The target is a response regulator receiver domain-containing protein from Devosia.

Target sequence: MTCITVLVVEDEPLMRMTIVDALEDANFEVHEAEHATSALATLYGNIEIECLVTDVDLGDGMDGLRLASSVHGKWPTMGIIVVSGKDRVMPADVPDAKFFKKPYKPAEIAGMIRELVVARRKHLVRTAAG

Starting binder sequence: SSSSSSEERLEKIVDTAKIDIYELDESGDPESLKEFKDVLKHDDFYKALAKIHDDPERVKEILNALIALVEEFIEEAEKQ

Structure prediction before any mutation:
Amino acid sequence: MTCITVLVVEDEPLMRMTIVDALEDANFEVHEAEHATSALATLYGNIEIECLVTDVDLGDGMDGLRLASSVHGKWPTMGIIVVSGKDRVMPADVPDAKFFKKPYKPAEIAGMIRELVVARRKHLVRTAAG
Amino acid sequence: SSSSSSEERLEKIVDTAKIDIYELDESGDPESLKEFKDVLKHDDFYKALAKIHDDPERVKEILNALIALVEEFIEEAEKQ
């Protein structure tokens, strides 16, 4: 519980394990989910999560773009990273979301998570002071 | 024992969920309420609450109360 807590949403088990293992090796606390409903259930129960990393294509149900939009609406300061095997597609209502195309380097995702969370924490301090 | 911090965390989660139920009802879309009911019923929500609070009967009681609340709003929306 020492630093940054993230949620990874990916329906493909080997891809999910690969990114989760890499982020844990980078000293993140990592939650994982296969689908949007599980992701939202996890977010409601784990208020320490500071960043969402979601694949756009989550199979059936709500896709990762809709998930990112919903998360931004409920947790406006949440860091959001969207990952896709296709050309860039971004949630229109999440201007600060970051995009990575597959295949990506897990170290690049880890670096972006830190960047977003540092910005989030600075914002929260300013808001508390103001 | 020393569960006042865990009780406070649980209370924040419950309060957030209740606010979201009211906001979803005000949006006028009963499908959004049904989607949220699915979130509340998901095992991952129960697992998260169970990590916070060491009394499983209290966790179940709270979860069932939240589910009953959203179901009440769905029923009212469907009477329209």

All structures and outcomes described here are computed predictions, not experimental results.

## E35→R

E35, in the binder's second helix, forms a salt bridge with target R66. With arginine here, the modelled interface deteriorates. The mutant cannot be placed reliably, probably because an attractive charge pair becomes two positive charges. The parent sequence keeps E35.

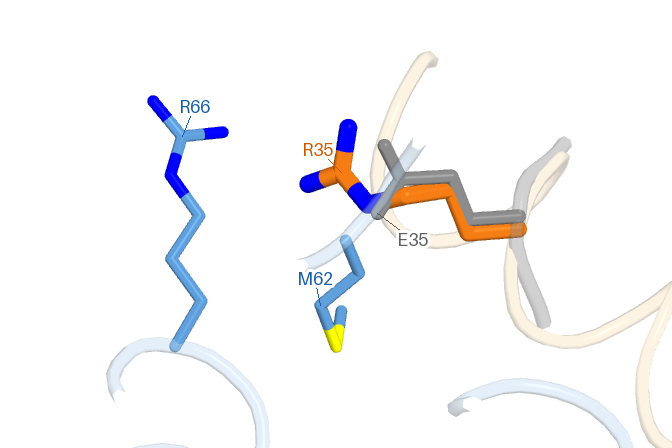
E35→R near target M62 and R66, with the old side chain gray, the new one orange and the target's residues blue. Dashes in these pictures mark polar contacts in a single prediction; the text follows the consensus of the predictions, so the two can differ.

## F45→A

F45, in the binder's third helix, lies against target A41, Y44 and G45. Cutting it back to alanine makes the modelled interface deteriorate sharply, and F45 stays. No dependable binding mode emerges. Alanine and glycine leave a shallow patch on the target helix, which a ring can presumably cover and a methyl group cannot.

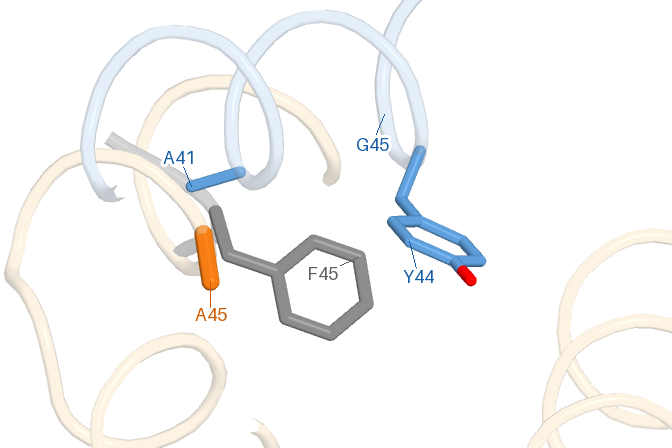
F45→A, laid onto the parent's pose, with target A41, Y44 and G45.

## F36→M

The binder's F36, in helix 2, rests on target Y44. The modelled interface improves greatly with methionine, and this mutant becomes the parent sequence. M36 touches the same tyrosine, so the contacts alone do not explain the gain. A flexible side chain may fit against it more easily than a rigid ring.

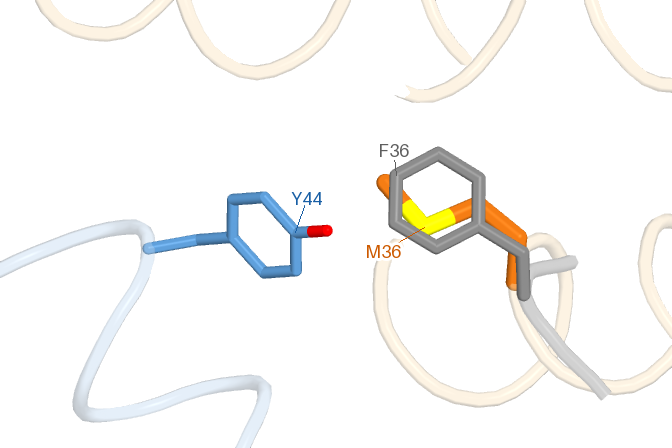
F36→M beside target Y44.

## H42→Y

H42 sits in the loop between binder helices 2 and 3, against target T37, S38 and A41. Tyrosine causes the modelled interface to deteriorate badly and is rejected. The binder's placement becomes uncertain, suggesting that the longer ring does not fit where histidine does.

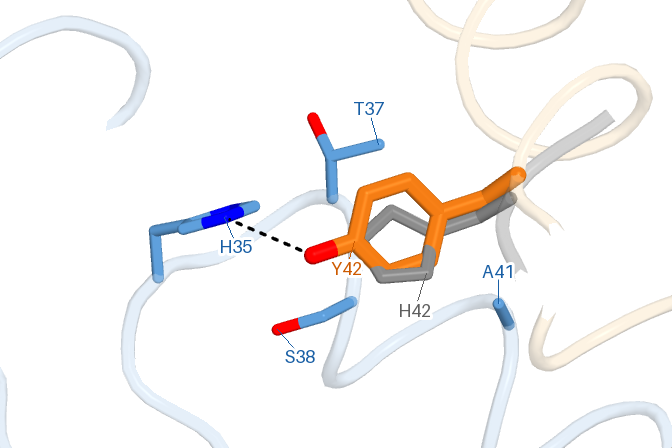
H42→Y with target H35, T37, S38 and A41.

## H42→A

The same binder histidine, touching target T37, S38 and A41, now becomes alanine. Again the modelled interface deteriorates severely, so H42 remains. Alanine only grazes target A41. With a larger and a smaller residue both faring poorly, the site seems to favor histidine's size and shape.

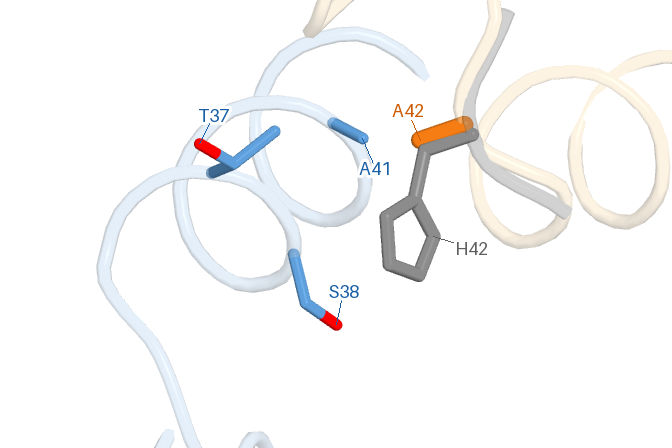
H42→A with target T37, S38 and A41.

## F45→Y

This substitution adds a hydroxyl to the binder ring covering target A41, Y44 and G45. The modelled interface is essentially unchanged, and the parent sequence keeps F45. Tyrosine covers the same residues. Set beside the alanine result, this suggests that the aromatic ring is what matters.

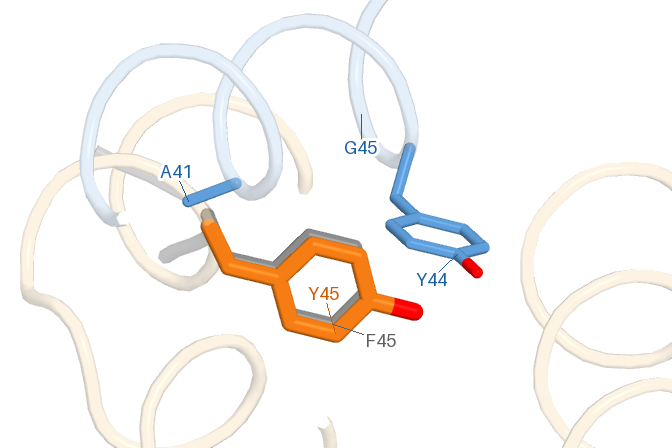
F45→Y over target A41, Y44 and G45.

## R9→K/A48→G

In binder helix 1, R9 makes a salt bridge with target E48; in helix 3, A48 packs against target G45. The modelled interface improves, and both substitutions enter the parent sequence. K9 gives up the salt bridge and lies against target I47, while G48 only brushes target G45 and N46. Lysine's hydrocarbon stem may suit the isoleucine, or glycine may allow a closer approach, but neither substitution is tested alone.

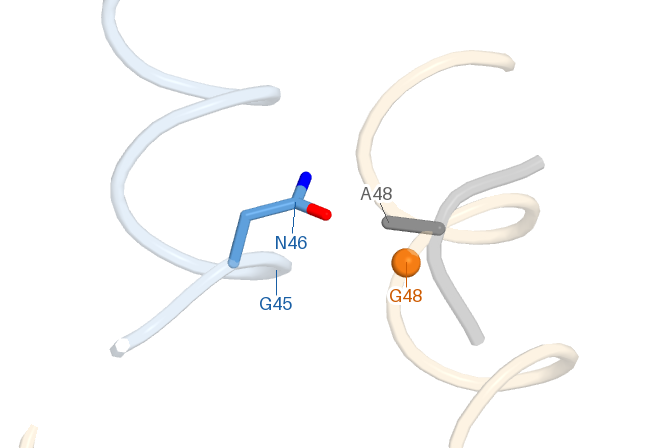
A48→G beside target G45 and N46.

## I13→T

I13, in binder helix 1, contacts target G45 and I47. The modelled interface deteriorates markedly with threonine, which is not kept. T13 makes only faint contact with target Y44, G45 and I47. It is probably too short and too polar to replace isoleucine's hydrophobic packing.

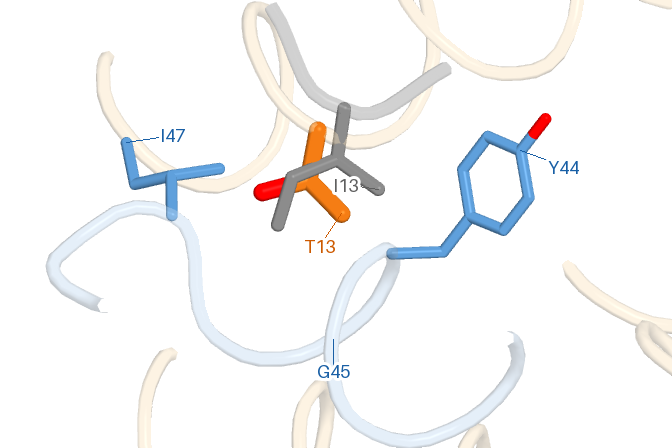
I13→T with target Y44, G45 and I47.

## D44→T/G48→Y

Both positions are in binder helix 3, where D44 hydrogen-bonds to target S38 and G48 skims target G45 and N46. Together the substitutions make the modelled interface deteriorate steeply, and both are dropped. T44 loses the hydrogen bond and rests on target A41 and T42. Y48 hydrogen-bonds to target H31 and packs against it, T42, G45 and N46. The added contacts bring no net benefit, and either the lost bond or the new bulk could be responsible.

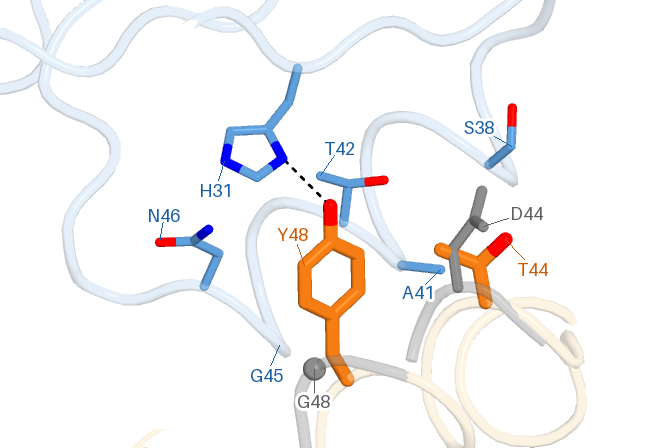
D44→T/G48→Y with target H31, S38, A41, T42, G45 and N46.

## D20→E

D20, in binder helix 1, packs on target Y44 and hydrogen-bonds to it. Lengthening it leaves the modelled interface about the same, and D20 is retained. E20 still touches Y44 but trades the hydrogen bond for packing and a salt bridge with target K74. Elsewhere, binder K51 gains a salt bridge with target E48. These gains may simply offset the loss.

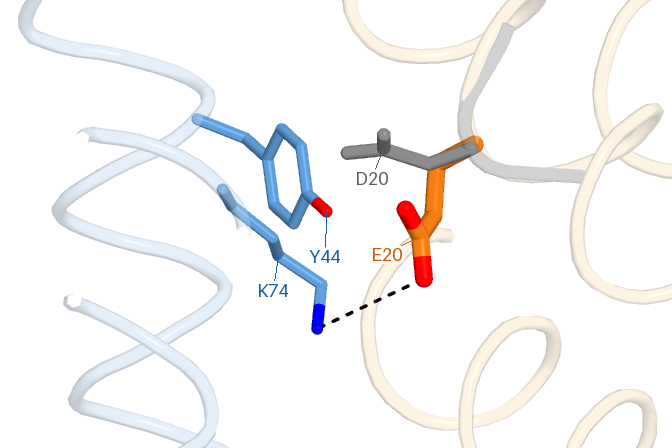
D20→E with target Y44 and K74.

## A17→R

The binder's A17, in helix 1, is in marginal contact with target Y44. Arginine brings a large deterioration in the modelled interface, so alanine stays. The mutant finds no trustworthy pose. A long, charged side chain probably crowds the tyrosine that several binder residues surround.

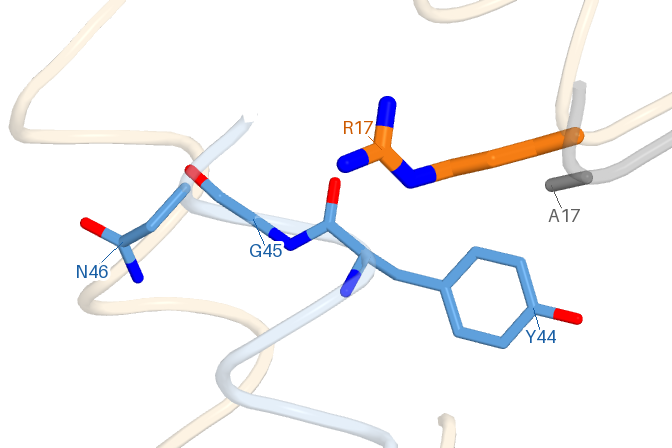
A17→R, laid onto the parent's pose, with target Y44, G45 and N46.

## D54→S

D54 lies in a binder loop and has no consistent contact with the target. Serine makes no appreciable difference to the modelled interface and is not adopted. It has no stable partner either, which likely explains why removing the charge matters so little.

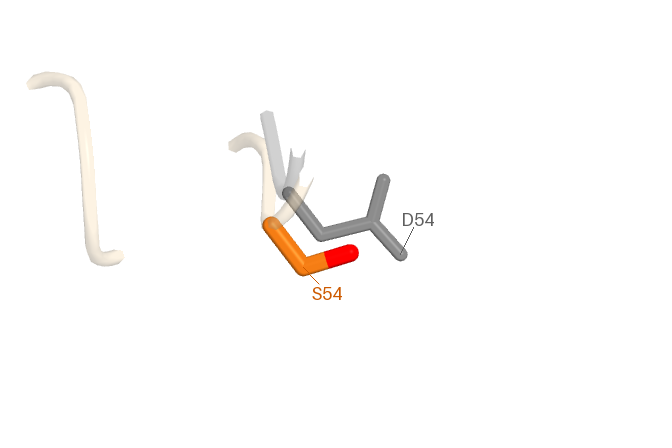
D54→S, with no target residue close enough to be drawn.

## G48→V

Binder G48, lightly touching target G45 and N46, is now changed on its own. The modelled interface deteriorates strongly, and the parent sequence keeps glycine. No convincing pose is found. Alanine and glycine are accommodated here, whereas the valine and tyrosine mutants fare poorly, which suggests little room between binder and target.

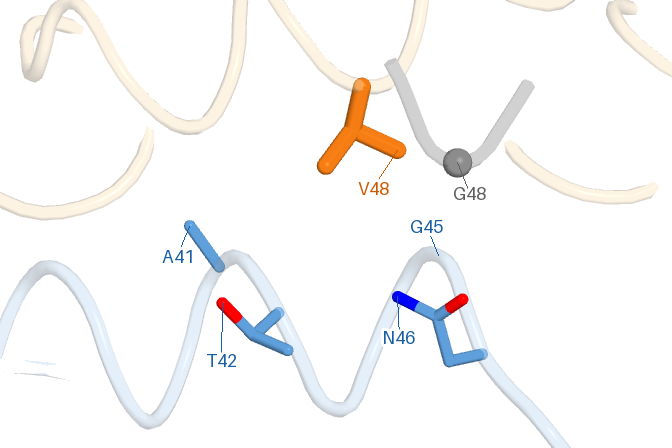
G48→V with target A41, T42, G45 and N46.

## E35→S/V39→Y

In binder helix 2, E35 pairs with target R66, and V39 packs against target T37, L40, A41 and Y44. The modelled interface deteriorates greatly, and neither substitution is carried forward. The binder sits differently, with S35 on target Y44. Y39 contacts target Y44, I47 and W75, and hydrogen-bonds to W75 and the K74 backbone. Tyrosine may be too large for valine's niche, but the salt bridge is also lost, so the cause cannot be isolated.

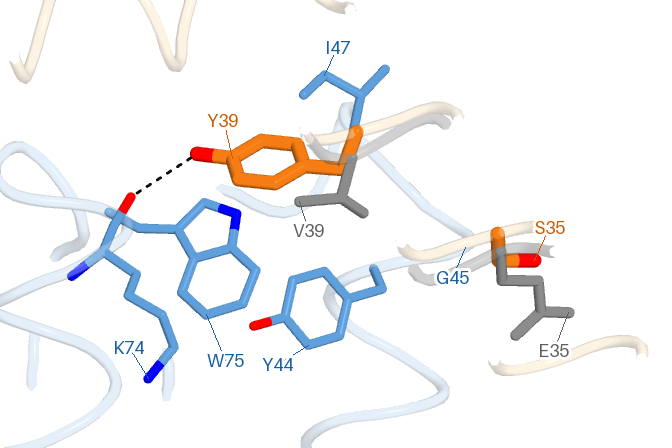
E35→S/V39→Y, with the old binder laid onto the new pose, near target Y44, G45, I47, K74 and W75.

## K51→H

K51, in binder helix 3, only just reaches target H31 and N46. With histidine the modelled interface holds level, and K51 stays. H51 makes no lasting contact, so the lysine's light touch probably contributes little.

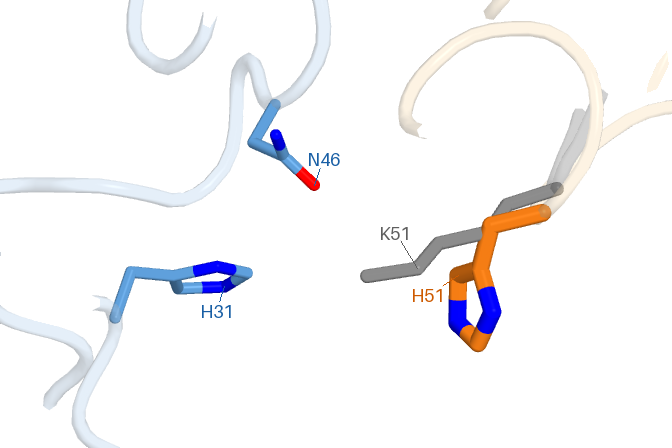
K51→H near target H31 and N46.

## L49→Y

The binder's L49, also in helix 3, makes glancing contact with target G45. A severe deterioration of the modelled interface follows, and leucine is kept. The mutant's position on the target is uncertain. Tyrosine may crowd the target helix or disturb the binder's own packing.

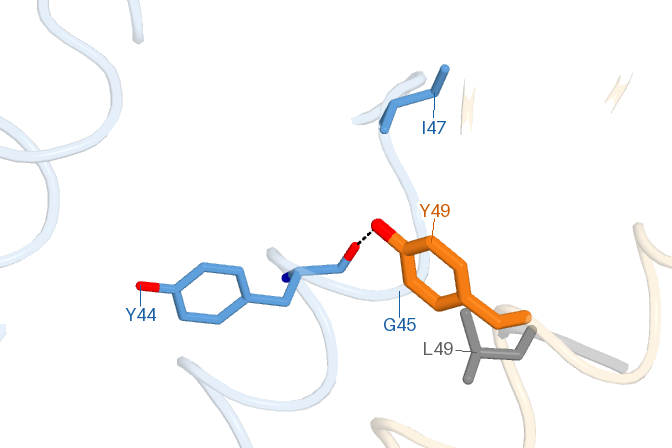
L49→Y with target Y44, G45 and I47.

## T16→K

T16, in binder helix 1, leans on target Y44. Lysine improves the modelled interface and joins the parent sequence. K16 keeps the Y44 contact, packs on target W75 and hydrogen-bonds to the backbone of target K74. Its long stem probably suits the two aromatic rings while bringing its amino group within reach of a carbonyl.

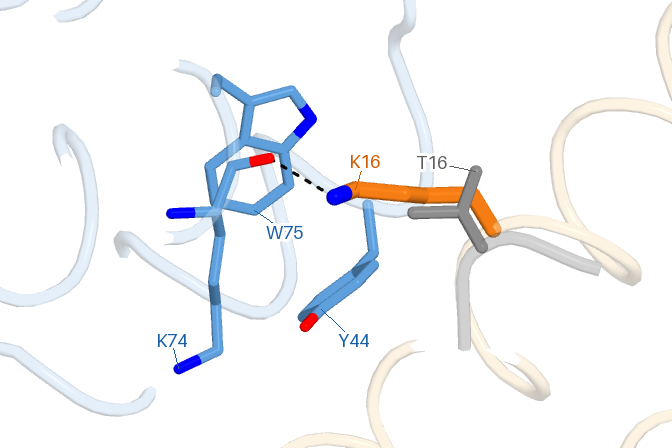
T16→K with target Y44, K74 and W75.

## What the predictions favor

The best design carries R9→K/T16→K/F36→M/A48→G. Its modelled interface is confidently predicted and greatly improved over the start.

Final binder sequence: SSSSSSEEKLEKIVDKAKIDIYELDESGDPESLKEMKDVLKHDDFYKGLAKIHDDPERVKEILNALIALVEEFIEEAEKQ

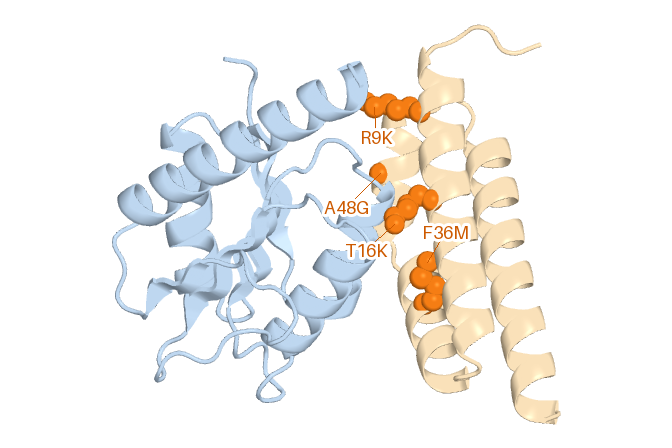
The whole final complex, with the target pale blue, the binder pale orange and the side chains that differ from the start as orange spheres.

The predictions favor a close fit to the target helix running from T37 to G45, centered on Y44. Around that tyrosine, the binder does best with methionine at 36 and lysine at 16, with an acidic residue at 20, where aspartate and glutamate serve about equally. Position 45 needs an aromatic ring over target A41 and G45, and position 13 a hydrophobic side chain such as isoleucine against target G45 and I47. Histidine is preferred at 42, beside target T37 and S38.

Binder V39 on the target helix, D44 bonded to target S38, and K9 on target I47 complete the interface, though each is changed only alongside another substitution. Binder positions 51 and 54 tolerate the replacements tried.

The predictions disfavor shrinking binder residues 13, 42 or 45, adding bulk at 17, 42, 48 or 49, and placing a positive charge at 35, near target R66. Extra contacts alone do not ensure a better modelled interface.